A binder for this site on KhpA, an RNA-binding protein from Clostridia, faces a mixed chemical problem: lysines and arginines lie among exposed hydrophobic side chains and a few acidic ones, across helices, strands and loops. All structures and binding changes described here are computational predictions rather than observations.

The target sequence is: MKELLKTVVKPLLHHPEELQIEESREGKKIKLEVKVDPDDMGRIIGKGGKRANAIRSVMKAKGTIDGVRIIVDIVE

The starting antibody Fv, numbered sequentially along each chain, is: VH: EVQLVQSGAEVKKPGESLKISCKGSGYTFKYYWMGWVRQMPGKGLEWMGIISPADSDTRYSPSFQGQVTISADKSITTAYLQWSSLKASDTAMYYCARGLQIGSPSMFGLWGQGTLVTVSS VL: DIVMTQTPLSSPVTLGQPASISCRSSQSLVGPNGDNYLSWLQQRPGQPPRLLIYEASNRASGVPDRFSGSGAGTDFTLKISRVEAEDVGVYYCMQRHQLPFTFGGGTKVEIK

Predicted structure:
């Protein structure tokens, strides 16, 4: 999950080296906390949050295929 | 500390205008959707609308469309709820509420303390 | 509009005993990816609402594990495994599956 999220997010970033993803699990629930360089926050969120929600949707679709619940949380 | 602080209680007469505020602090204001909820005395919760402060994308409940204005000023990290002409039926507690997750159009994660608006002759 | 129906309207509970609150929606709250867009809020007397559970079963930060959410589709349950004095208040379900967002009518939990 973490590697797929990196693959989805990195192309959007001006500072891909600052990308941090922390994974935690509780049973069939996987939480991925995403931290990017502050200069990249606007790009990862997108207008009205549309890009952030598209990223969440991709990850949730993969979670459904793998039988797990994915929570993607973008953090400052 | 992450918090939403609303403006103080209001006592108004029918026909008067009013603008109440909700100031967010301890987080980056523009990253989260902000919404407003009405609670009439002794009643449940009613969704009024939601705004994205980054671009002013605003969505209203059909019950409140044209009755109120929701706005935000991200330079002072403040959201607003505004009436041009109050009615006695606007007497209620009004809450602001912030989204739980960055960018997600939701408004149930963090709540202000409420603003009591009383409209009477 | 999605109508949210809560039962019971009032739940008097002996201190230390479980409580169970039901929420039923007029339409499925399941999104395209299988998520259930149902949240539970607590409103203690004289206080603003507080998020307890999001997406049917995820506890919000700082919420004690005696609170649990379950259910899917149109039928959802909030359980309090051992009611404490500070759990007195009104509990609301709400949906964010589609606009307008809508709330249940509330369930009052009180100590008998």
């Amino acid at each position: 999950m973490k590697e797929l999220l990196k693959t989805v997010v990195k192309p959007l970033l001006h500072h891909p080296e600052e990308l941090q993803i922390e994974e935690s699990r509780e049973g069939k629930k996987i939480k991925l906390e995403v931290k990017v360089d502050p200069d990249d926050m606007g790009r990862i969120i997108g207008k009205g949050g549309k890009r952030a929600n598209a990223i969440r949707s991709v990850m949730k679709a993969k979670g459904t295929i793998d039988g797990v619940r994915i929570i993607v949380d973008i953090v400052e | 500390e992450v918090q939403l602080v609303q403006s103080g209680a209001e006592v108004k007469k029918p026909g008067e205008s009013l603008k109440i505020s909700c100031k967010g602090s301890g987080y980056t204001f523009k990253y989260y959707w902000m919404g407003w909820v009405r609670q009439m005395p002794g009643k449940g919760l009613e969704w009024m609308g939601i705004i994205s402060p980054a671009d002013s994308d605003t969505r209203y409940s059909p019950s409140f469309q044209g009755q109120v204005t929701i706005s935000a000023d991200k330079s002072i990290t403040t959201a607003y709820l505004q009436w041009s002409s109050l009615k006695a039926s606007d007497t209620a507690m009004y809450y602001c509420a912030r989204g739980l997750q960055i960018g997600s159009p939701s408004m149930f994660g963090l709540w202000g303390q409420g603003t009591l608006v009383t409209v009477s002759s | 509009d999605i109508v949210m129906t809560q039962t019971p309207l009032s739940s008097p509970v002996t201190l230390g005993q479980p409580a169970s609150i039901s929420c039923r929606s007029s339409q499925s709250l399941v999104g395209p990816n299988g998520d259930n867009y149902l949240s539970w809020l607590q409103q203690r007397p004289g206080q603003p609402p507080r998020l307890l559970i999001y997406e049917a079963s995820n506890r919000a930060s700082g919420v004690p594990d005696r609170f649990s959410g379950s259910g899917a589709g149109t039928d959802f349950t909030l359980k309090i495994s051992r009611v404490e004095a500070e759990d007195v208040g009104v509990y609301y379900c709400m949906q964010r599956h589609q606009l307008p967002f809508t709330f249940g009518g509330g369930t009052k939990v009180e100590i008998k």

Each mutant is made from, and compared with, the template, meaning the best design so far.

How do heavy-chain W33S and D55T affect the favourability of binding?

Result: It is predicted to fall sharply. In the template, heavy-chain W33 rests against target loop residue G48, and heavy-chain D55 hydrogen-bonds to that glycine's backbone. The mutant cannot be placed reliably, so a lost grip on the loop is only an inference.

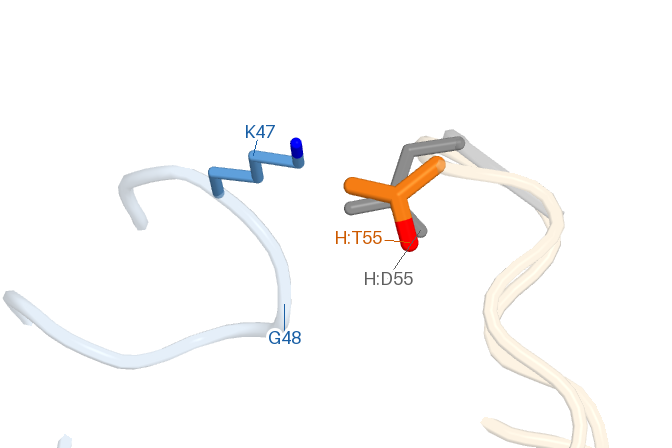
Heavy-chain D55T, overlaid on the template's pose near target K47 and G48, with the old side chain gray, the new orange and target residues blue. These views use one predicted model apiece and draw its polar contacts as dashes; a bond that most other predictions lack is treated as absent in the text.

Is light-chain D35Q worth making?

Result: Probably not; predicted binding drops steeply. The aspartate forms a salt bridge with target K60, which neutral glutamine cannot do. With no dependable structure for the mutant, however, the cause remains uncertain.

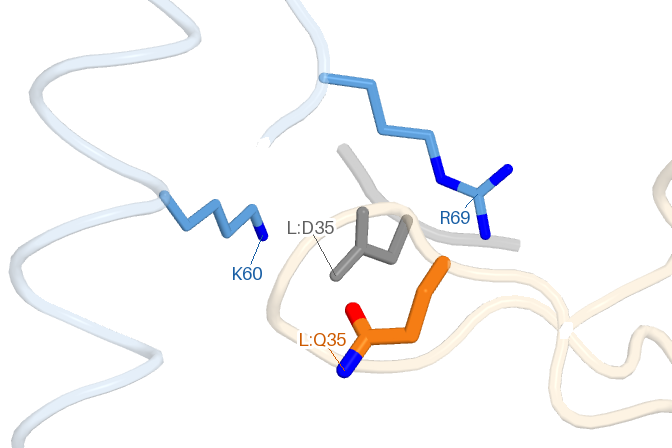
Light-chain D35Q beside target K60 and R69.

Are heavy-chain M107A and light-chain N58F tolerated without loss of affinity?

Result: Yes, predicted affinity even improves, and this mutant becomes the template. Light-chain 58 trades a hydrogen bond to target K29 for packing against K29, R69 and I71. A phenyl ring plausibly suits the isoleucine and the hydrocarbon stems of the basic residues. Light-chain Y54 and E55 also meet target I71, and light-chain R59 pairs with target E26. Heavy-chain 107 has no stable contact either way, though its contribution cannot be separated.

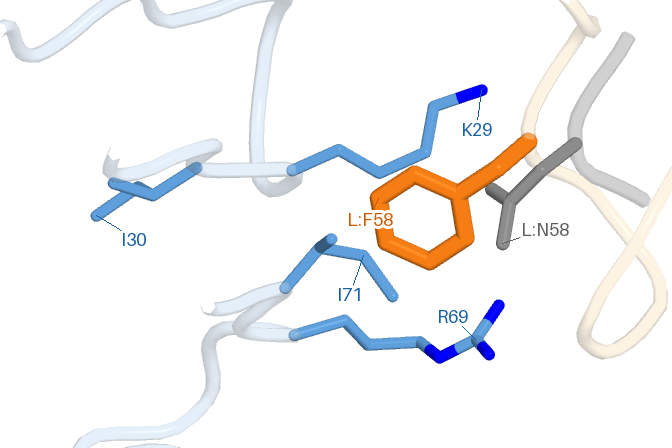
Light-chain N58F with target K29, I30, R69 and I71.

Is heavy-chain G103L expected to increase affinity?

Result: No; a decrease is expected. The glycine's backbone hydrogen-bonds to target N53, whereas leucine loses that bond and only grazes target I45. Light-chain N33 also loses its bond to target T64. This CDR-H3 position may need glycine's small size or flexibility.

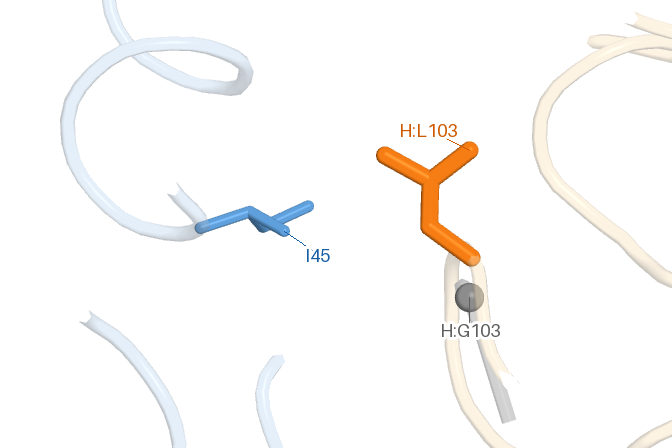
Heavy-chain G103L near target I45, with the template overlaid on the mutant's pose.

What do light-chain Y54F and F58R do to the favourability of binding?

Result: It goes far down in the prediction. Light-chain 54 leaves target I71. The arginine gains a salt bridge to target E26 but sits near the like charge of K29, and light-chain E55 loses its bridge to target K60. Repulsion may contribute, though neither substitution is tested alone.

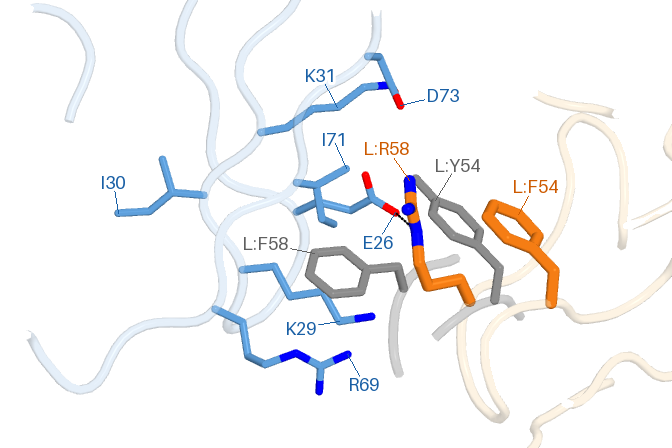
Light-chain F58R and Y54F amid target E26, K29, R69, I71 and their neighbours.

Would light-chain D35E with Y54H be worthwhile?

Result: Not for binding; little change is expected, and the template stays. Light-chain D35 bridges to target K60 and R69, while glutamate merely brushes K60. Histidine keeps little of the tyrosine's packing on target I71. New contacts between light-chain N33 and target S57 may compensate.

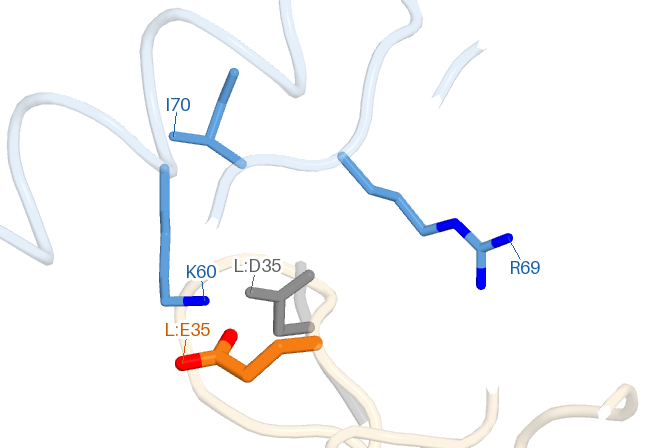
Light-chain D35E with target K60, R69 and I70.

Is heavy-chain T28Y tolerated without loss of affinity?

Result: No, predicted affinity is lost. Threonine hydrogen-bonds to target E76 through both backbone and side chain. Tyrosine keeps the backbone bond and lies against target M41 and E76, while heavy-chain Y31 loses its E76 contact. The added bulk seems a poor exchange for a short polar interaction.

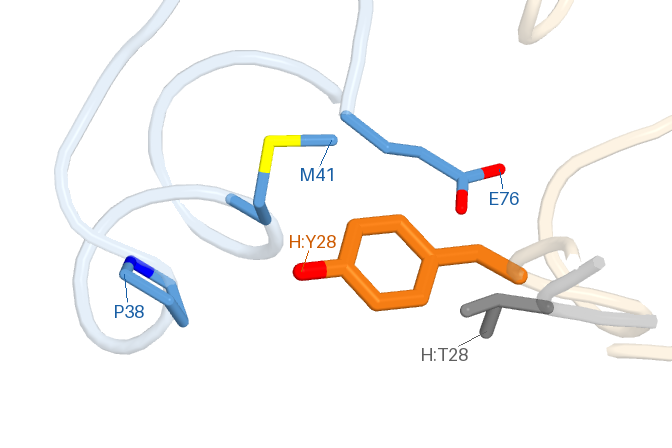
Heavy-chain T28Y with target P38, M41 and E76.

Should heavy-chain K30T increase affinity?

Result: Yes, an increase is expected, and the substitution joins the template. Neither residue touches the target consistently, so contacts do not explain the gain. Removing a positive charge may ease longer-range repulsion from this basic site.

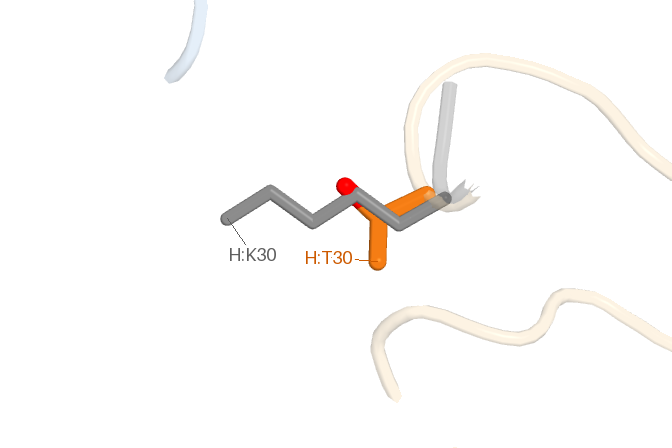
Heavy-chain K30T, with no target residue close enough to draw.

How does binding respond to heavy-chain S104D with light-chain D35T?

Result: It is predicted to become more favourable, and both are carried forward. Heavy-chain 104 only skims target N53 and R56 before and after, although aspartate may complement the arginine's charge. Light-chain 35 gives up its salt bridges to target K60 and R69, while light-chain G34 gains a backbone hydrogen bond to R69. Either substitution could be responsible.

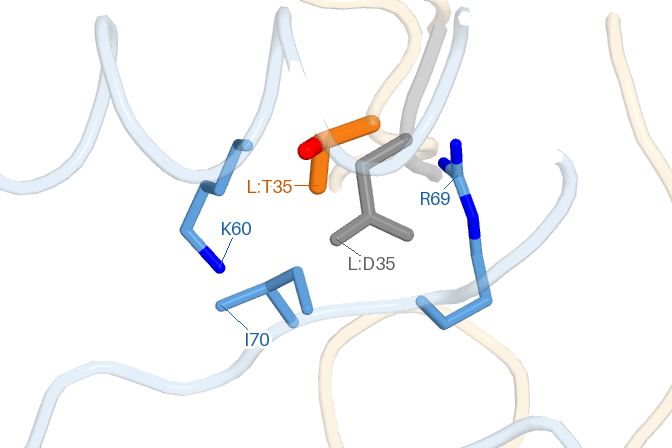
Light-chain D35T with target K60, R69 and I70.

Is there a case for light-chain F58K?

Result: Probably not; binding is predicted to fall a long way. Lysine still lies against target R69 and I71, but loses the ring's contact with K29 and brings positive charge near K60. Light-chain N33 and G34 lose backbone bonds too. A cation appears ill suited to these basic surroundings.

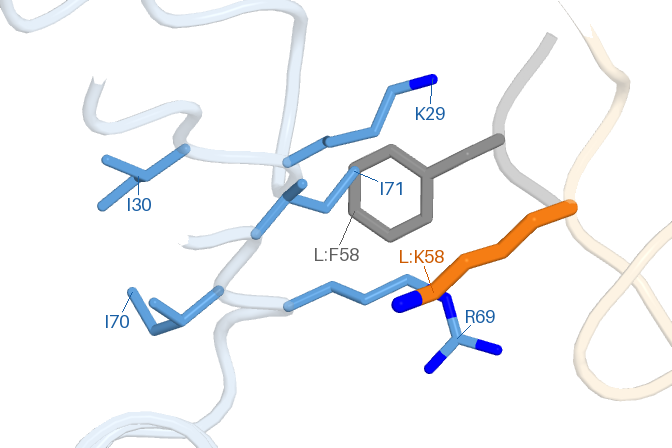
Light-chain F58K with target K29, I30, R69, I70 and I71.

Can light-chain N33Q and Y54W be made without losing affinity?

Result: No, computed affinity declines. Glutamine keeps the packing on target helix residues S57, K60 and A61 but lacks asparagine's hydrogen bond to S57. Tryptophan still meets target I71, yet light-chain E55 loses that contact and light-chain R59 loses its bridge to target E26. The larger side chains may unsettle their neighbours.

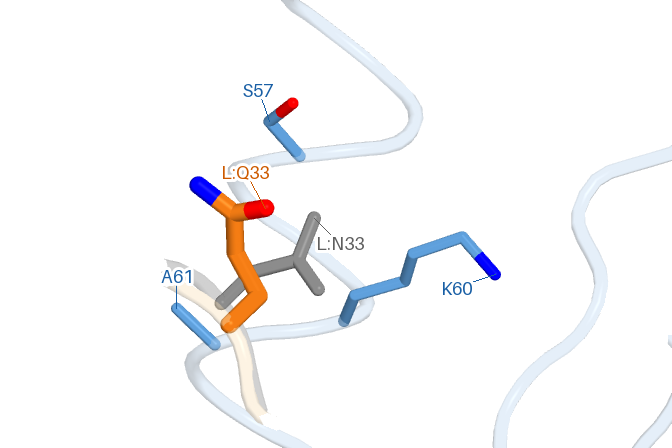
Light-chain N33Q with target S57, K60 and A61.

Is light-chain S57T expected to raise affinity?

Result: No; essentially no change is expected, and the template keeps serine. Both residues hydrogen-bond to target K29 through their backbone, which is presumably indifferent to an added methyl group.

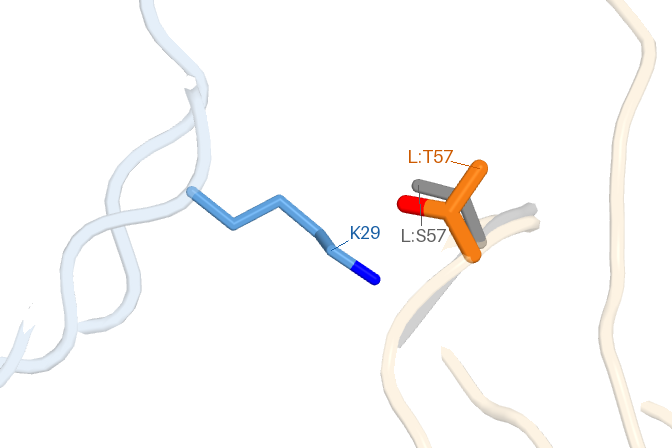
Light-chain S57T beside target K29.

How is the favourability of binding affected by heavy-chain W33T and light-chain F58I?

Result: It is predicted to go down. Threonine loses tryptophan's packing and hydrogen bond at target G48. Isoleucine retains target R69 and I71 but no longer reaches K29. Each substitution removes a broad aromatic face, and either loss could matter.

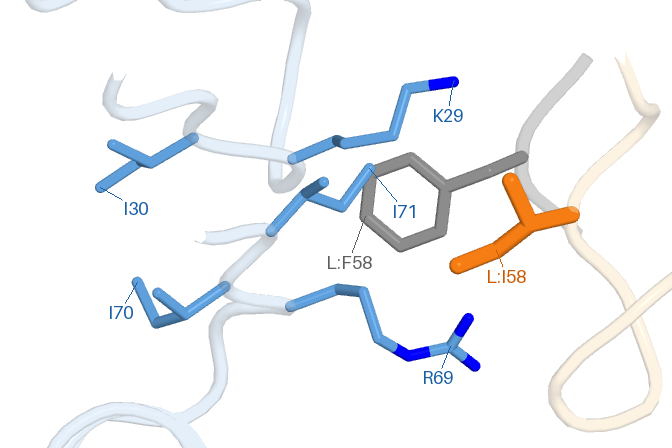
Light-chain F58I with target K29, I30, R69, I70 and I71.

Is light-chain F58W worth adopting?

Result: Not for binding, which is predicted to stay about level, so phenylalanine remains. Tryptophan covers the same target K29, R69 and I71 and extends to I30 and K31. The smaller ring apparently supplies the useful packing already.

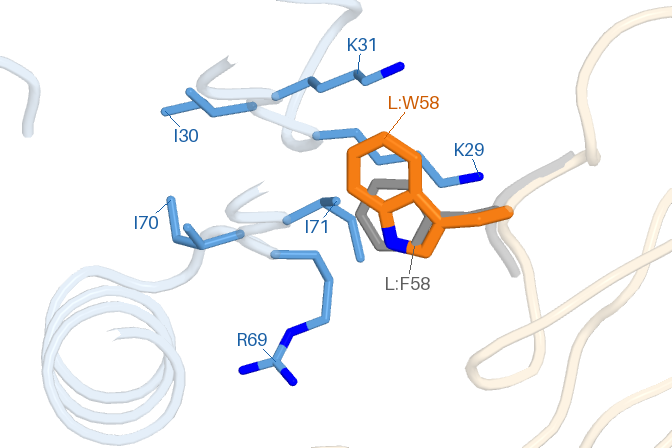
Light-chain F58W with target K29 to K31 and R69 to I71.

Are heavy-chain D55S and light-chain Y54N tolerated?

Result: Yes, with predicted affinity about unchanged; the template stays. Serine drops the aspartate's marginal contact with target K47 and G48, and asparagine drops the tyrosine's packing on target I71. These contacts may be dispensable, or offset by new hydrogen bonds from heavy-chain Q101 to target R56 and V72.

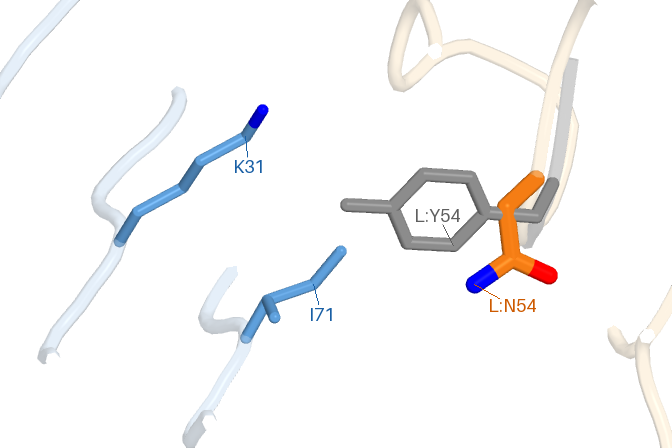
Light-chain Y54N with target K31 and I71.

Should heavy-chain G103Q with light-chain G34E increase affinity?

Result: No; a decrease is expected. Glutamine preserves the backbone bond to target N53 and adds packing on I45 and G49, but heavy-chain W33 loses hold of target G48. Glutamate touches target T64 and forfeits glycine's backbone bond to R69. A side chain at either position may shift its loop unfavourably.

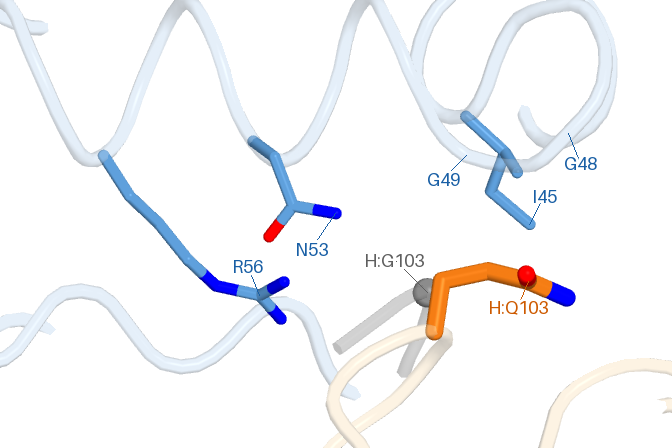
Heavy-chain G103Q with target I45, G48, G49, N53 and R56.

What happens to the favourability of binding with light-chain N33H and E55Y?

Result: A large fall is predicted. Histidine stays against the helix but loses the hydrogen bond to target S57. Tyrosine keeps the packing on target I71 and gains a backbone bond to R69, but cannot reproduce glutamate's salt bridge to K60. That lost charge pair is a plausible cause, though it is not isolated.

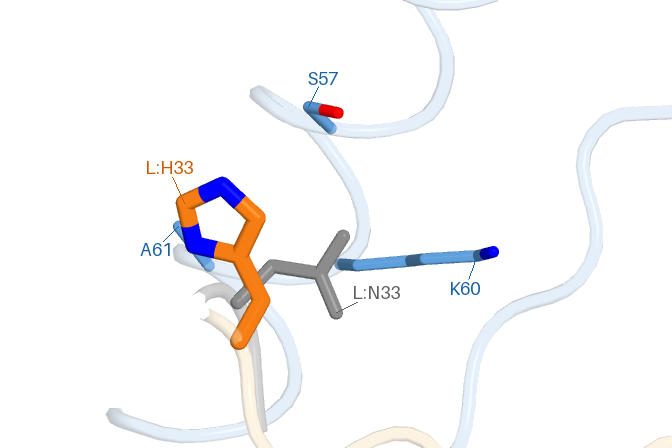
Light-chain N33H with target S57, K60 and A61.

Is heavy-chain I102Y worth making?

Result: Probably not; predicted binding is far weaker. Isoleucine rests on target I45 and makes a backbone bond to R56. Tyrosine keeps both, adds target M41, I74 and E76, and hydrogen-bonds to E76. The contacts do not explain the loss, though the larger, more polar side chain may carry a cost in strain or desolvation.

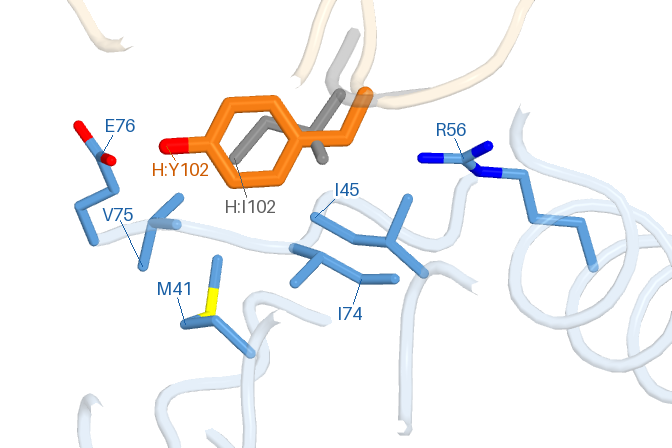
Heavy-chain I102Y with target M41, I45, R56 and I74 to E76.

The best design overall carries heavy-chain K30T, S104D and M107A with light-chain D35T and N58F, and is predicted to bind far better than the start.

Its sequence is: VH: EVQLVQSGAEVKKPGESLKISCKGSGYTFTYYWMGWVRQMPGKGLEWMGIISPADSDTRYSPSFQGQVTISADKSITTAYLQWSSLKASDTAMYYCARGLQIGDPSAFGLWGQGTLVTVSS VL: DIVMTQTPLSSPVTLGQPASISCRSSQSLVGPNGTNYLSWLQQRPGQPPRLLIYEASFRASGVPDRFSGSGAGTDFTLKISRVEAEDVGVYYCMQRHQLPFTFGGGTKVEIK

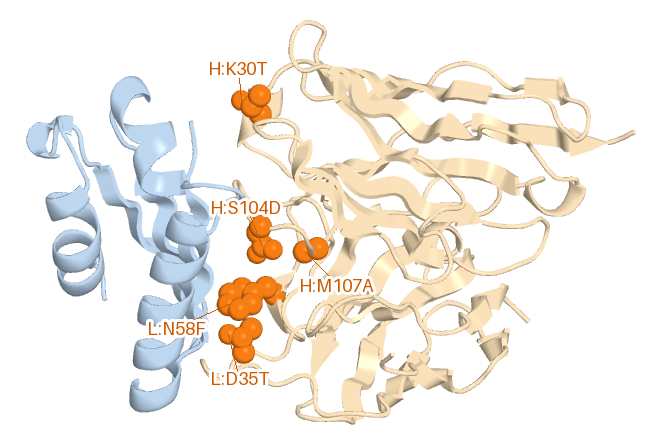
The final complex, with the target pale blue, the binder pale orange and side chains that differ from the start as orange spheres.

On the target's strands, the predictions favour an aromatic residue at light-chain 58, either phenylalanine or tryptophan, lying across target K29, R69 and I71. Along the adjoining helix, they favour a short amide at light-chain 33 for target S57 and an acid at light-chain 55 for target K60, although that evidence comes from paired substitutions.

In the heavy chain, they favour a small hydrogen-bonding T28 at target E76, an aliphatic I102 on target I45, and G103 with its backbone bonded to target N53. Heavy-chain W33 on target G48 also appears useful, and heavy-chain Y31, never varied, covers target M41 and I45. Threonine is preferred to lysine at heavy-chain 30, even without direct contact.

The predictions argue against positive charge at light-chain 58 and extra bulk at heavy-chain 28, 102 or 103. On this target, touching more residues does not by itself improve predicted binding.